# Mutating a minibinder against the reductase component of p-hydroxyphenylacetate 3-hydroxylase

Target, from Actinomycetota (possibly a single domain): MSGGSLKKLMTAVDPAMIVVTTIAEGERAGCLLGFHSQSGISPQHYCFWLSKANHTYRVSLRARYFALHFLTSQDLALAEHFGTQSGEDTDKFSGVDLDPGEKGLPLLRACPHRLVLERLTLLDDGSDHVCLSTRVLSAHGSGIFEPLRFSETVHLDPGHASEERAIQP

Starting binder: MRKYLIIVTFPDGSRNIFIITPPDDDDEEDIEEAEKRWEKLYESLKKLFSNLEGVEVRKKVVIL

Modelled complex:
Amino acid sequence: MSGGSLKKLMTAVDPAMIVVTTIAEGERAGCLLGFHSQSGISPQHYCFWLSKANHTYRVSLRARYFALHFLTSQDLALAEHFGTQSGEDTDKFSGVDLDPGEKGLPLLRACPHRLVLERLTLLDDGSDHVCLSTRVLSAHGSGIFEPLRFSETVHLDPGHASEERAIQP
Amino acid sequence: MRKYLIIVTFPDGSRNIFIITPPDDDDEEDIEEAEKRWEKLYESLKKLFSNLEGVEVRKKVVIL
């Protein structure tokens, strides 16, 4: 298998890290992720991928809106906070300063570089991640920052390695 | 080629799409296993969305 070759390429790419947040039926969720890209220019579309092992995935099945926070080099602690907790048993937002929410979304005050997104399609094509294809509703921040890179977060395991998760009502 | 889909449609027209493909759709056991996963997922999704007004959950088989 060529999995080692893909890892070498993605290591060289060293993607920018984001925290996605969302809410559905009063339940807030968020996680650190590195799988994302602009996917359309006119209209502006953005894609991100969520691990099926992550609690945020389970909330995303019902969520209409998402916020993506583009972390900066100053935001490693924020990445650690959202990247190391596995838990539907942990309120990741307790003690976190939030701005007033566009669309009711949890907006992280510490990270002003954001997209607000509206779901178009969630696609499960059989991988361990689903694709969220979205429309960009708004974009915030100066566009001048040093992105936090994947290489700076490699010590953060997601806490869900190898365990299969299924949707359970 | 045989694919088993579940499509969840929300009142705003957005969708969740789930695709299950048997590894070998000439293999009866692979087809049976895919169908079992498909039925289990369908029932779970119906339960998950049962309290959301206007959400439709559909099963579909596509043969290409």
């Amino acid at each position: 298998m060529s999995g080692g070759s893909l890892k070498k390429l993605m290591t060289a790419v060293d993607p920018a890290m984001i925290v996605v947040t969302t809410i559905a039926e009063g339940e807030r969720a968020g996680c650190l992720l590195g799988f994302h890209s602009q996917s359309g220019i006119s209209p502006q579309h953005y894609c991100f991928w969520l691990s099926k092992a992550n609690h945020t995935y389970r909330v995303s099945l019902r969520a209409r809106y998402f916020a993506l926070h583009f972390l900066t080099s100053q935001d490693l602690a924020l990445a650690e906070h959202f990247g190391t907790q596995s838990g539907e048993d942990t309120d990741k937002f307790s003690g976190v300063d939030l701005d007033p929410g566009e669309k009711g979304l949890p907006l992280l005050r510490a990270c002003p570089h954001r997209l607000v997104l509206e779901r178009l399609t969630l696609l499960d094509d059989g991988s361990d991640h689903v694709c969220l294809s979205t429309r960009v509703l708004s974009a915030h921040g100066s566009g001048i920052f040093e992105p936090l890179r994947f290489s700076e977060t490699v010590h953060l395991d997601p806490g869900h390695a190898s365990e299969e998760r299924a949707i359970q009502p | 080629m045989r694919k088993y889909l579940i499509i969840v449609t929300f009142p705003d027209g957005s969708r969740n799409i789930f695709i299950i493909t048997p590894p070998d759709d000439d293999d009866e056991e692979d087809i049976e296993e895919a169908e079992k996963r498909w039925e289990k997922l369908y029932e779970s999704l119906k339960k998950l969305f049962s309290n959301l007004e206007g959400v439709e959950v559909r099963k579909k088989v596509v043969i290409l």

Nothing was measured, and every structure and outcome here came from a prediction model.

## 1. Ser14 to Thr, Ile17 to Trp

Predicted affinity for this mutant fell sharply. On the binder's second strand, Thr14 preserved serine's contacts, but Trp17 lost isoleucine's packing against target Thr121 and Leu123. Binder Arg15 also lost its backbone hydrogen bond to target Leu120. The bulky indole may have fitted poorly, though neither mutation was tested alone.

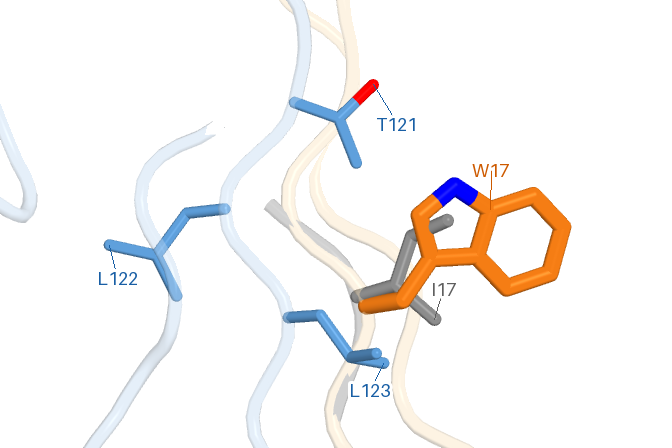
Ile17 to Trp near target Thr121, Leu122 and Leu123, with the old side chain gray, the new one orange and target residues blue. Dashes in these pictures mark polar contacts in a single prediction; the description keeps to bonds found in a majority of the models.

## 2. Leu45 to Phe, Phe49 to Lys

All told, this mutant was predicted to bind far more weakly. Binder Phe49 had rested against Leu61 and Arg62 on a target helix, while Leu45 had only grazed target Ile167. Neither replacement held a contact. Lysine probably made a poor neighbor for a leucine and a positively charged arginine.

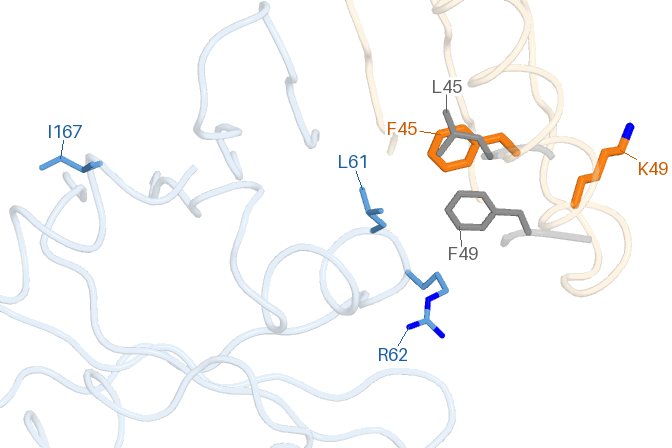
Phe49 to Lys and Leu45 to Phe, with target Leu61, Arg62 and Ile167.

## 3. Asp12 to Gln, Ser44 to Leu

My reading of the prediction was that these mutations weakened binding greatly. In a binder loop, neutral Gln12 still touched target Arg64 but lacked aspartate's salt bridge. Helical Leu44 met target Pro169, as serine had. The missing charge pair seemed the likelier cause.

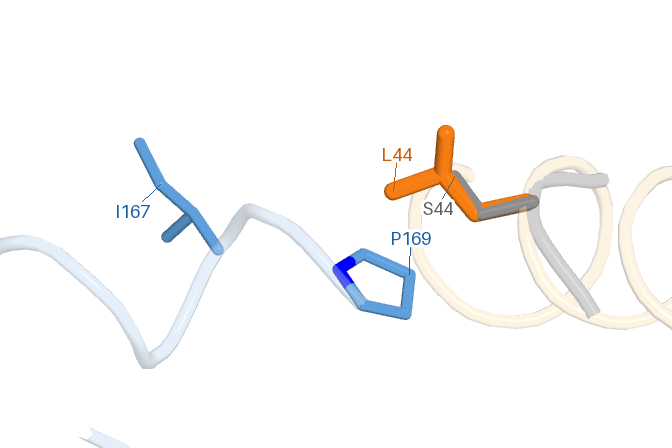
Ser44 to Leu, with target Ile167 and Pro169.

## 4. Phe10 to Trp, Ile17 to His

The predicted binding verdict was much worse. Trp10, on the binder's first strand, kept target Arg119 and also reached Arg62. His17 retained its backbone hydrogen bonds but lost target Thr121 and Leu123, as tryptophan had. That repetition suggested a preference for a branched aliphatic side chain at 17.

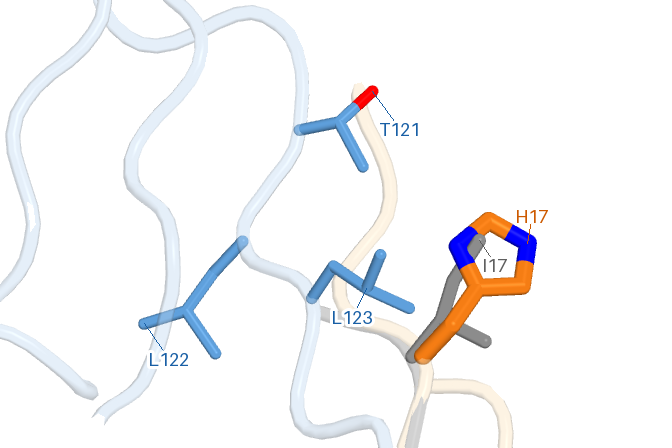
Ile17 to His, with target Thr121, Leu122 and Leu123.

## 5. Asn16 to Asp

Here the model's call was greatly reduced binding. Asp16 gained a salt bridge to target Arg119 and switched its hydrogen bond from the backbone of target Leu61 to that of Leu122. However, binder Phe10 and Ser14 lost their hold on Arg119. Burying a charge between leucines probably cost more than the bridge repaid.

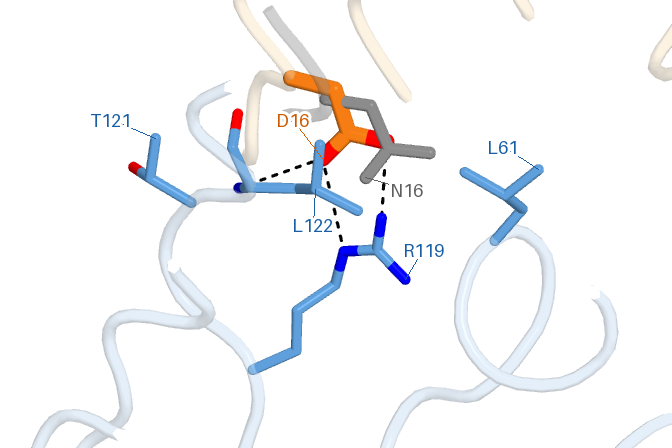
Asn16 to Asp, with target Leu61, Arg119, Thr121 and Leu122.

## 6. Phe18 to Tyr

Predicted affinity dropped steeply. Phe18, on the binder's second strand, had lain against target Leu61, Leu122 and Asp124, and tyrosine kept only Asp124. Contacts from binder Phe10, Ser14 and Leu48 also slipped. Accommodating the hydroxyl may have pulled the ring off the leucines.

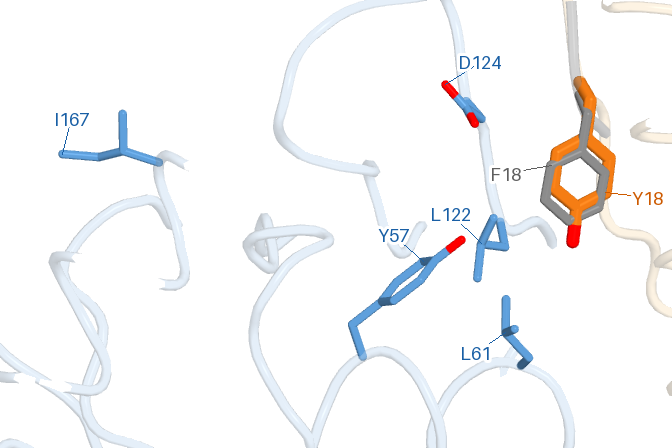
Phe18 to Tyr, with target Tyr57, Leu61, Leu122, Asp124 and Ile167.

## 7. Arg15 to Lys, Leu48 to Phe

Overall, this mutant was predicted to bind more strongly, and it became the running best. Lys15 kept the backbone hydrogen bonds to target Leu120 and Leu122. On the binder helix, Phe48 met target Leu61 and Arg62, as leucine had. Its ring may have covered them better, but the two mutations were not separated.

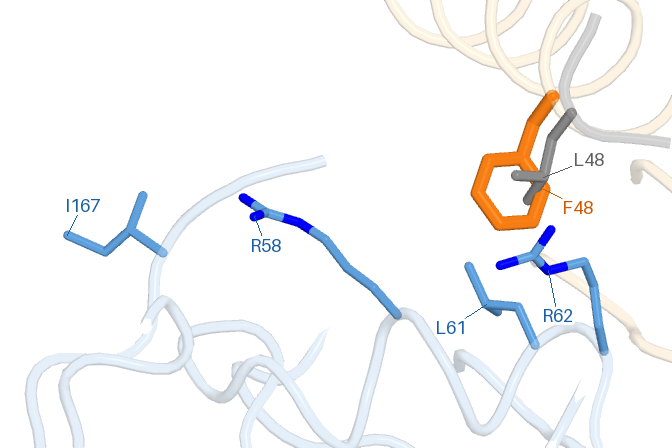
Leu48 to Phe, with target Arg58, Leu61, Arg62 and Ile167.

## 8. Phe49 to Asp

Going by the model, this mutation weakened binding severely. Asp49 lost target Leu61 and Arg62, and binder Leu52 came away from target Glu25. Since contact had vanished with either charge at 49, the site apparently needed nonpolar bulk, even beside an arginine.

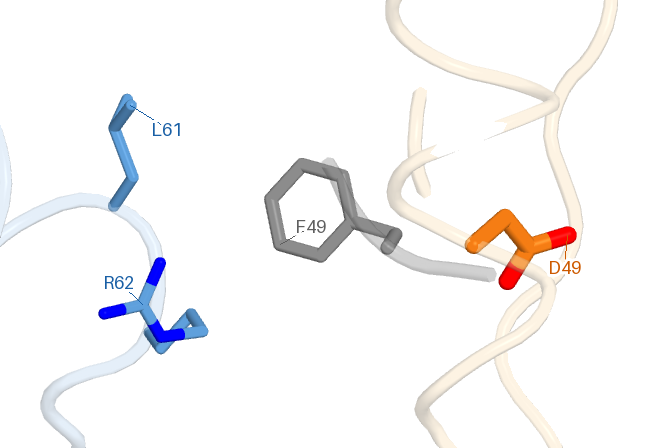
Phe49 to Asp, with target Leu61 and Arg62.

## 9. Phe48 to Trp, Leu52 to Phe

The computed verdict was far weaker binding. Trp48 kept target Arg62 but traded Leu61 for Ile167, Gln168 and Pro169 at the end of the target chain. Phe52, in a binder loop, kept leucine's partners. The larger ring at 48 may have outgrown its place beside Leu61.

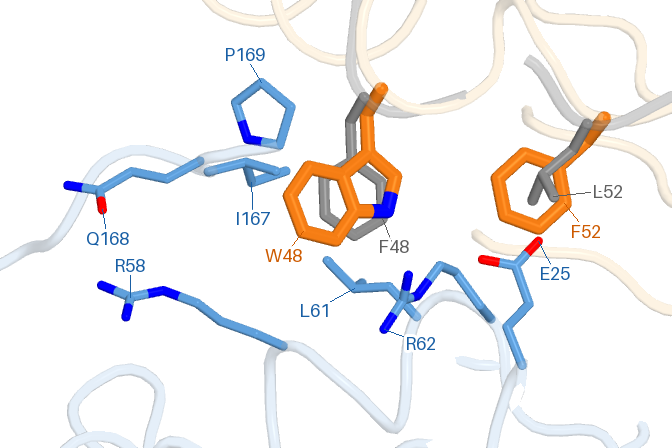
Phe48 to Trp and Leu52 to Phe, with target Glu25, Arg58, Leu61, Arg62, Ile167, Gln168 and Pro169.

## 10. Lys15 to Leu

The predicted call was enhanced binding, making this mutant the running best. Position 15 still bonded to the target through its backbone, while binder Phe18 picked up target Leu122. The contacts offered little explanation, but leucine may have steadied the strand or removed an unhelpful positive charge.

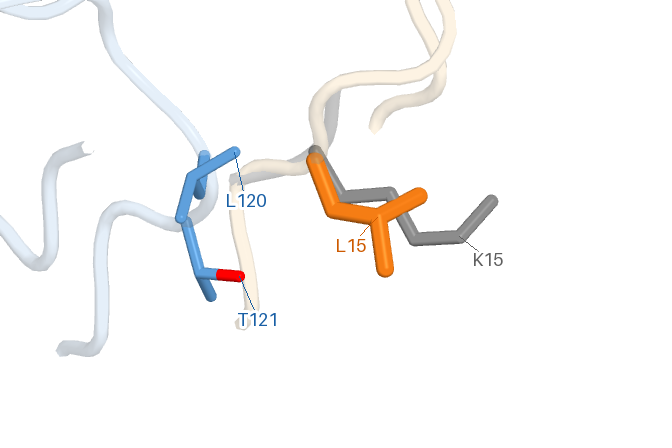
Lys15 to Leu, with target Leu120 and Thr121.

## 11. Asn16 to Leu, Leu41 to Lys

Predicted affinity went up, and both mutations joined the running best. Leu16 replaced asparagine's hydrogen bonds with packing against target Leu61 and Arg119, and still touched Leu122. Binder Phe48 gained a hydrogen bond to target Arg62 involving the backbone. Helical Lys41 merely brushed target Tyr57 and Asp124, so a better hydrophobic fit at 16 was the likelier, though unproven, explanation.

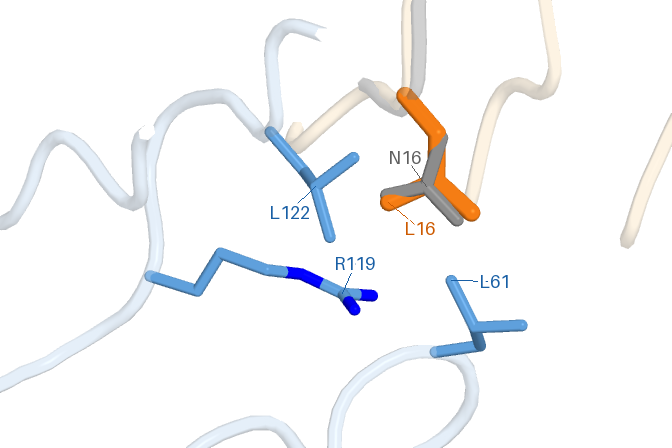
Asn16 to Leu, with target Leu61, Arg119 and Leu122.

## 12. Lys46 to Arg

On balance, this mutant was predicted to bind no differently, so Lys46 stayed. The swap preserved the charge at a binder helix position where neither residue engaged the target.

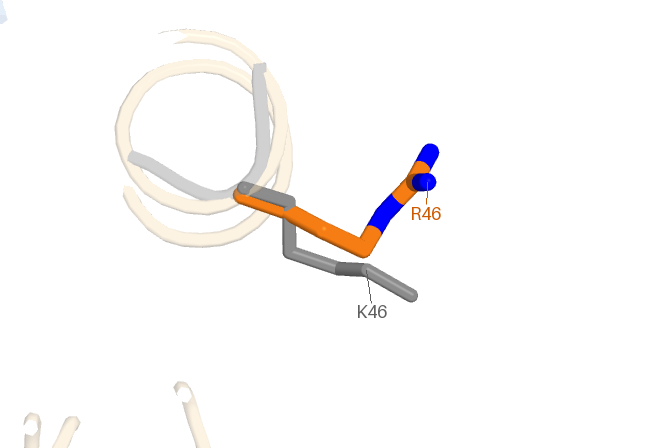
Lys46 to Arg, with no target residue close enough to draw.

## 13. Phe10 to Arg, Lys41 to Tyr

I read the prediction as a large loss of binding. Arg10 hydrogen-bonded to the backbone of target Arg62, but replaced phenylalanine's packing against target Arg119 with a nearby like charge. Tyr41 hydrogen-bonded to target Asp124 and touched Ile167 and Gln168. Repulsion plausibly outweighed those gains.

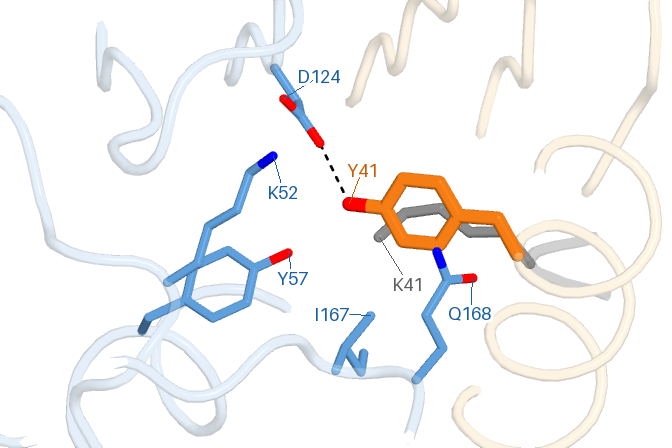
Lys41 to Tyr, with target Lys52, Tyr57, Asp124, Ile167 and Gln168.

## 14. Ile6 to Val, Ser50 to Ala

The predicted verdict was steady binding, and neither mutation was kept. Position 6 on the binder's first strand and position 50 in a loop had no lasting target contact before or after. Binder Ser44 gained target Pro169, without apparent benefit.

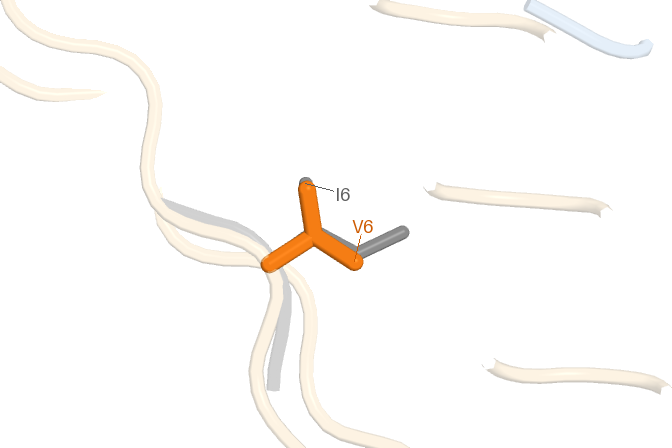
Ile6 to Val, with no target residue within drawing range.

## 15. Phe18 to Tyr, Lys47 to Asn

The model called for sharply reduced binding. Tyr18 found a hydrogen bond to target Tyr57 but again lost Leu122, while helix position 47 stayed out of contact. Together with mutant 6, this suggested that a polar bond could not replace the ring's hydrophobic seat.

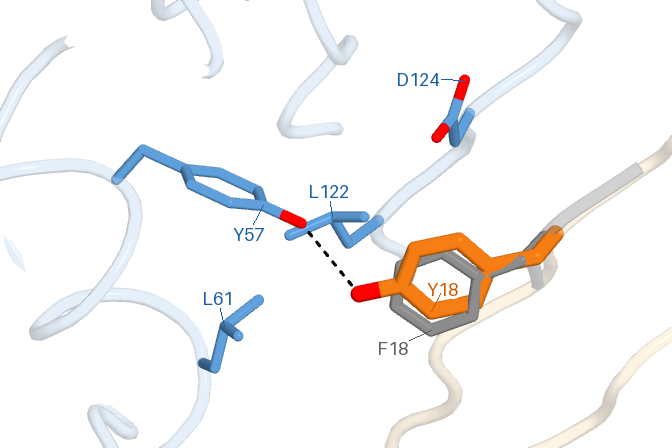
Phe18 to Tyr, with target Tyr57, Leu61, Leu122 and Asp124.

## 16. Ile19 to Tyr

Predicted affinity went down. Tyr19 kept isoleucine's contact with target Leu123 and its backbone pairing with Asp124, so the contacts did not explain the loss. Isoleucine's branched shape may simply have suited the strand better.

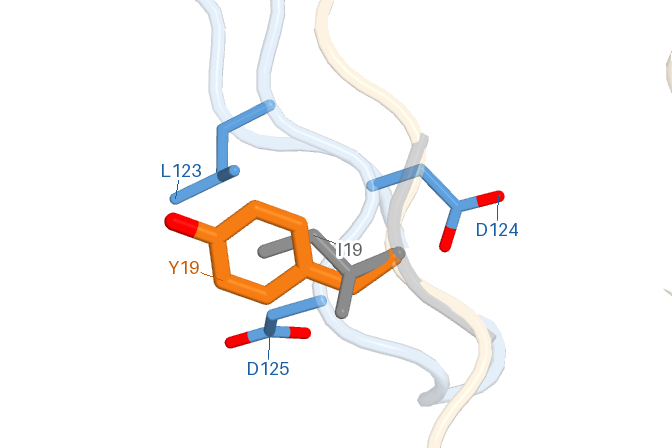
Ile19 to Tyr, with target Leu123, Asp124 and Asp125.

## 17. Ser14 to Glu, Leu15 to Gly

Taken together, these mutations were predicted to make binding much weaker. Both positions kept their contacts, but binder Leu16 lost target Arg119, while binder Phe18 regained target Leu61. Flexible glycine may have loosened the paired strand, although Glu14 could also have contributed.

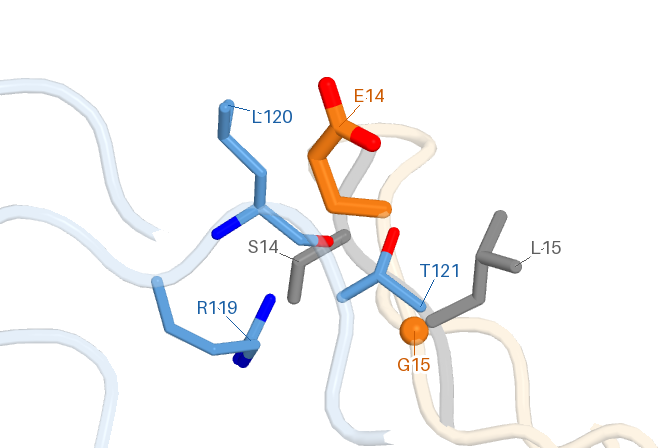
Leu15 to Gly and Ser14 to Glu, with target Arg119, Leu120 and Thr121.

## 18. Phe10 to Ala

My reading of the model was that this mutation weakened binding. Alanine hardly reached target Arg119, which the ring had lain against. Binder Ser14 picked up that arginine but apparently could not replace the aromatic surface.

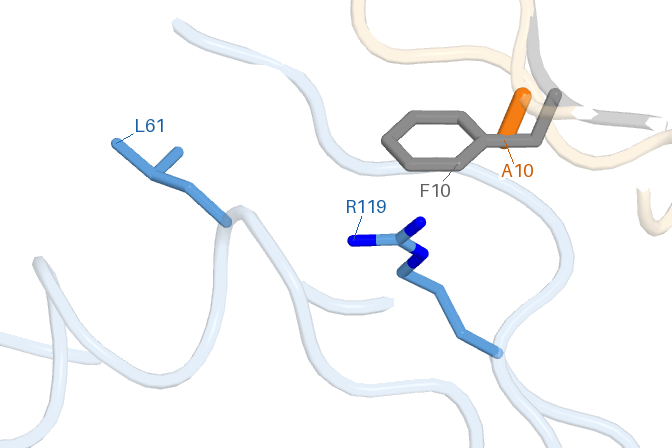
Phe10 to Ala, with target Leu61 and Arg119.

## The overall best and what the target wants

Mutant 11 was the overall best, with a confidently modelled interface and far stronger predicted binding than the start. It carried Arg15 to Leu (by way of Lys), Asn16 to Leu, Leu41 to Lys and Leu48 to Phe.

Final binder: MRKYLIIVTFPDGSLLIFIITPPDDDDEEDIEEAEKRWEKKYESLKKFFSNLEGVEVRKKVVIL

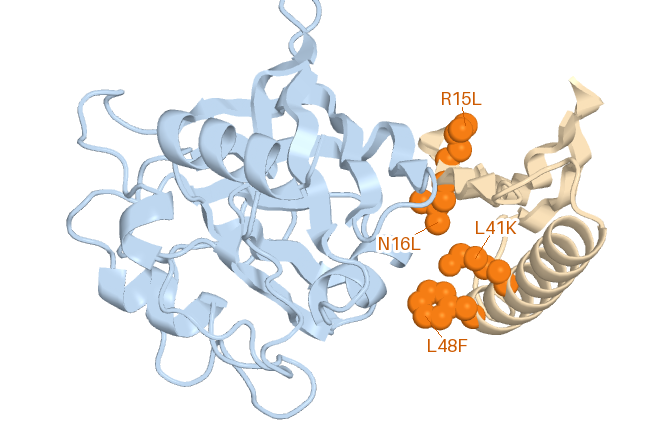
The whole final complex, with the target pale blue, the binder pale orange and side chains that differ from the start as orange spheres.

The predictions favored a binder strand paired, through the backbone of positions 15, 17 and 19, with target Leu120, Leu122 and Asp124. Aliphatic side chains suited it: leucine at 15, leucine at 16 against target Leu61, Arg119 and Leu122, and isoleucines at 17 and 19 against Leu123. Position 18 did best as phenylalanine beside target Leu122.

Around that strand, the predictions favored binder Phe48 and Phe49 over target Leu61 and Arg62, Phe10 against target Arg119, and Asp12 paired with target Arg64. The preferences at 12, 17 and 48 rested on double mutants and were less certain.

They argued against charge at 49, aspartate at 16, tyrosine at 18 or 19 and alanine at 10. More tentatively, they disfavored glycine at 15, arginine at 10, histidine at 17 and tryptophan at 17 or 48. New polar bonds repeatedly failed to make up for lost nonpolar packing.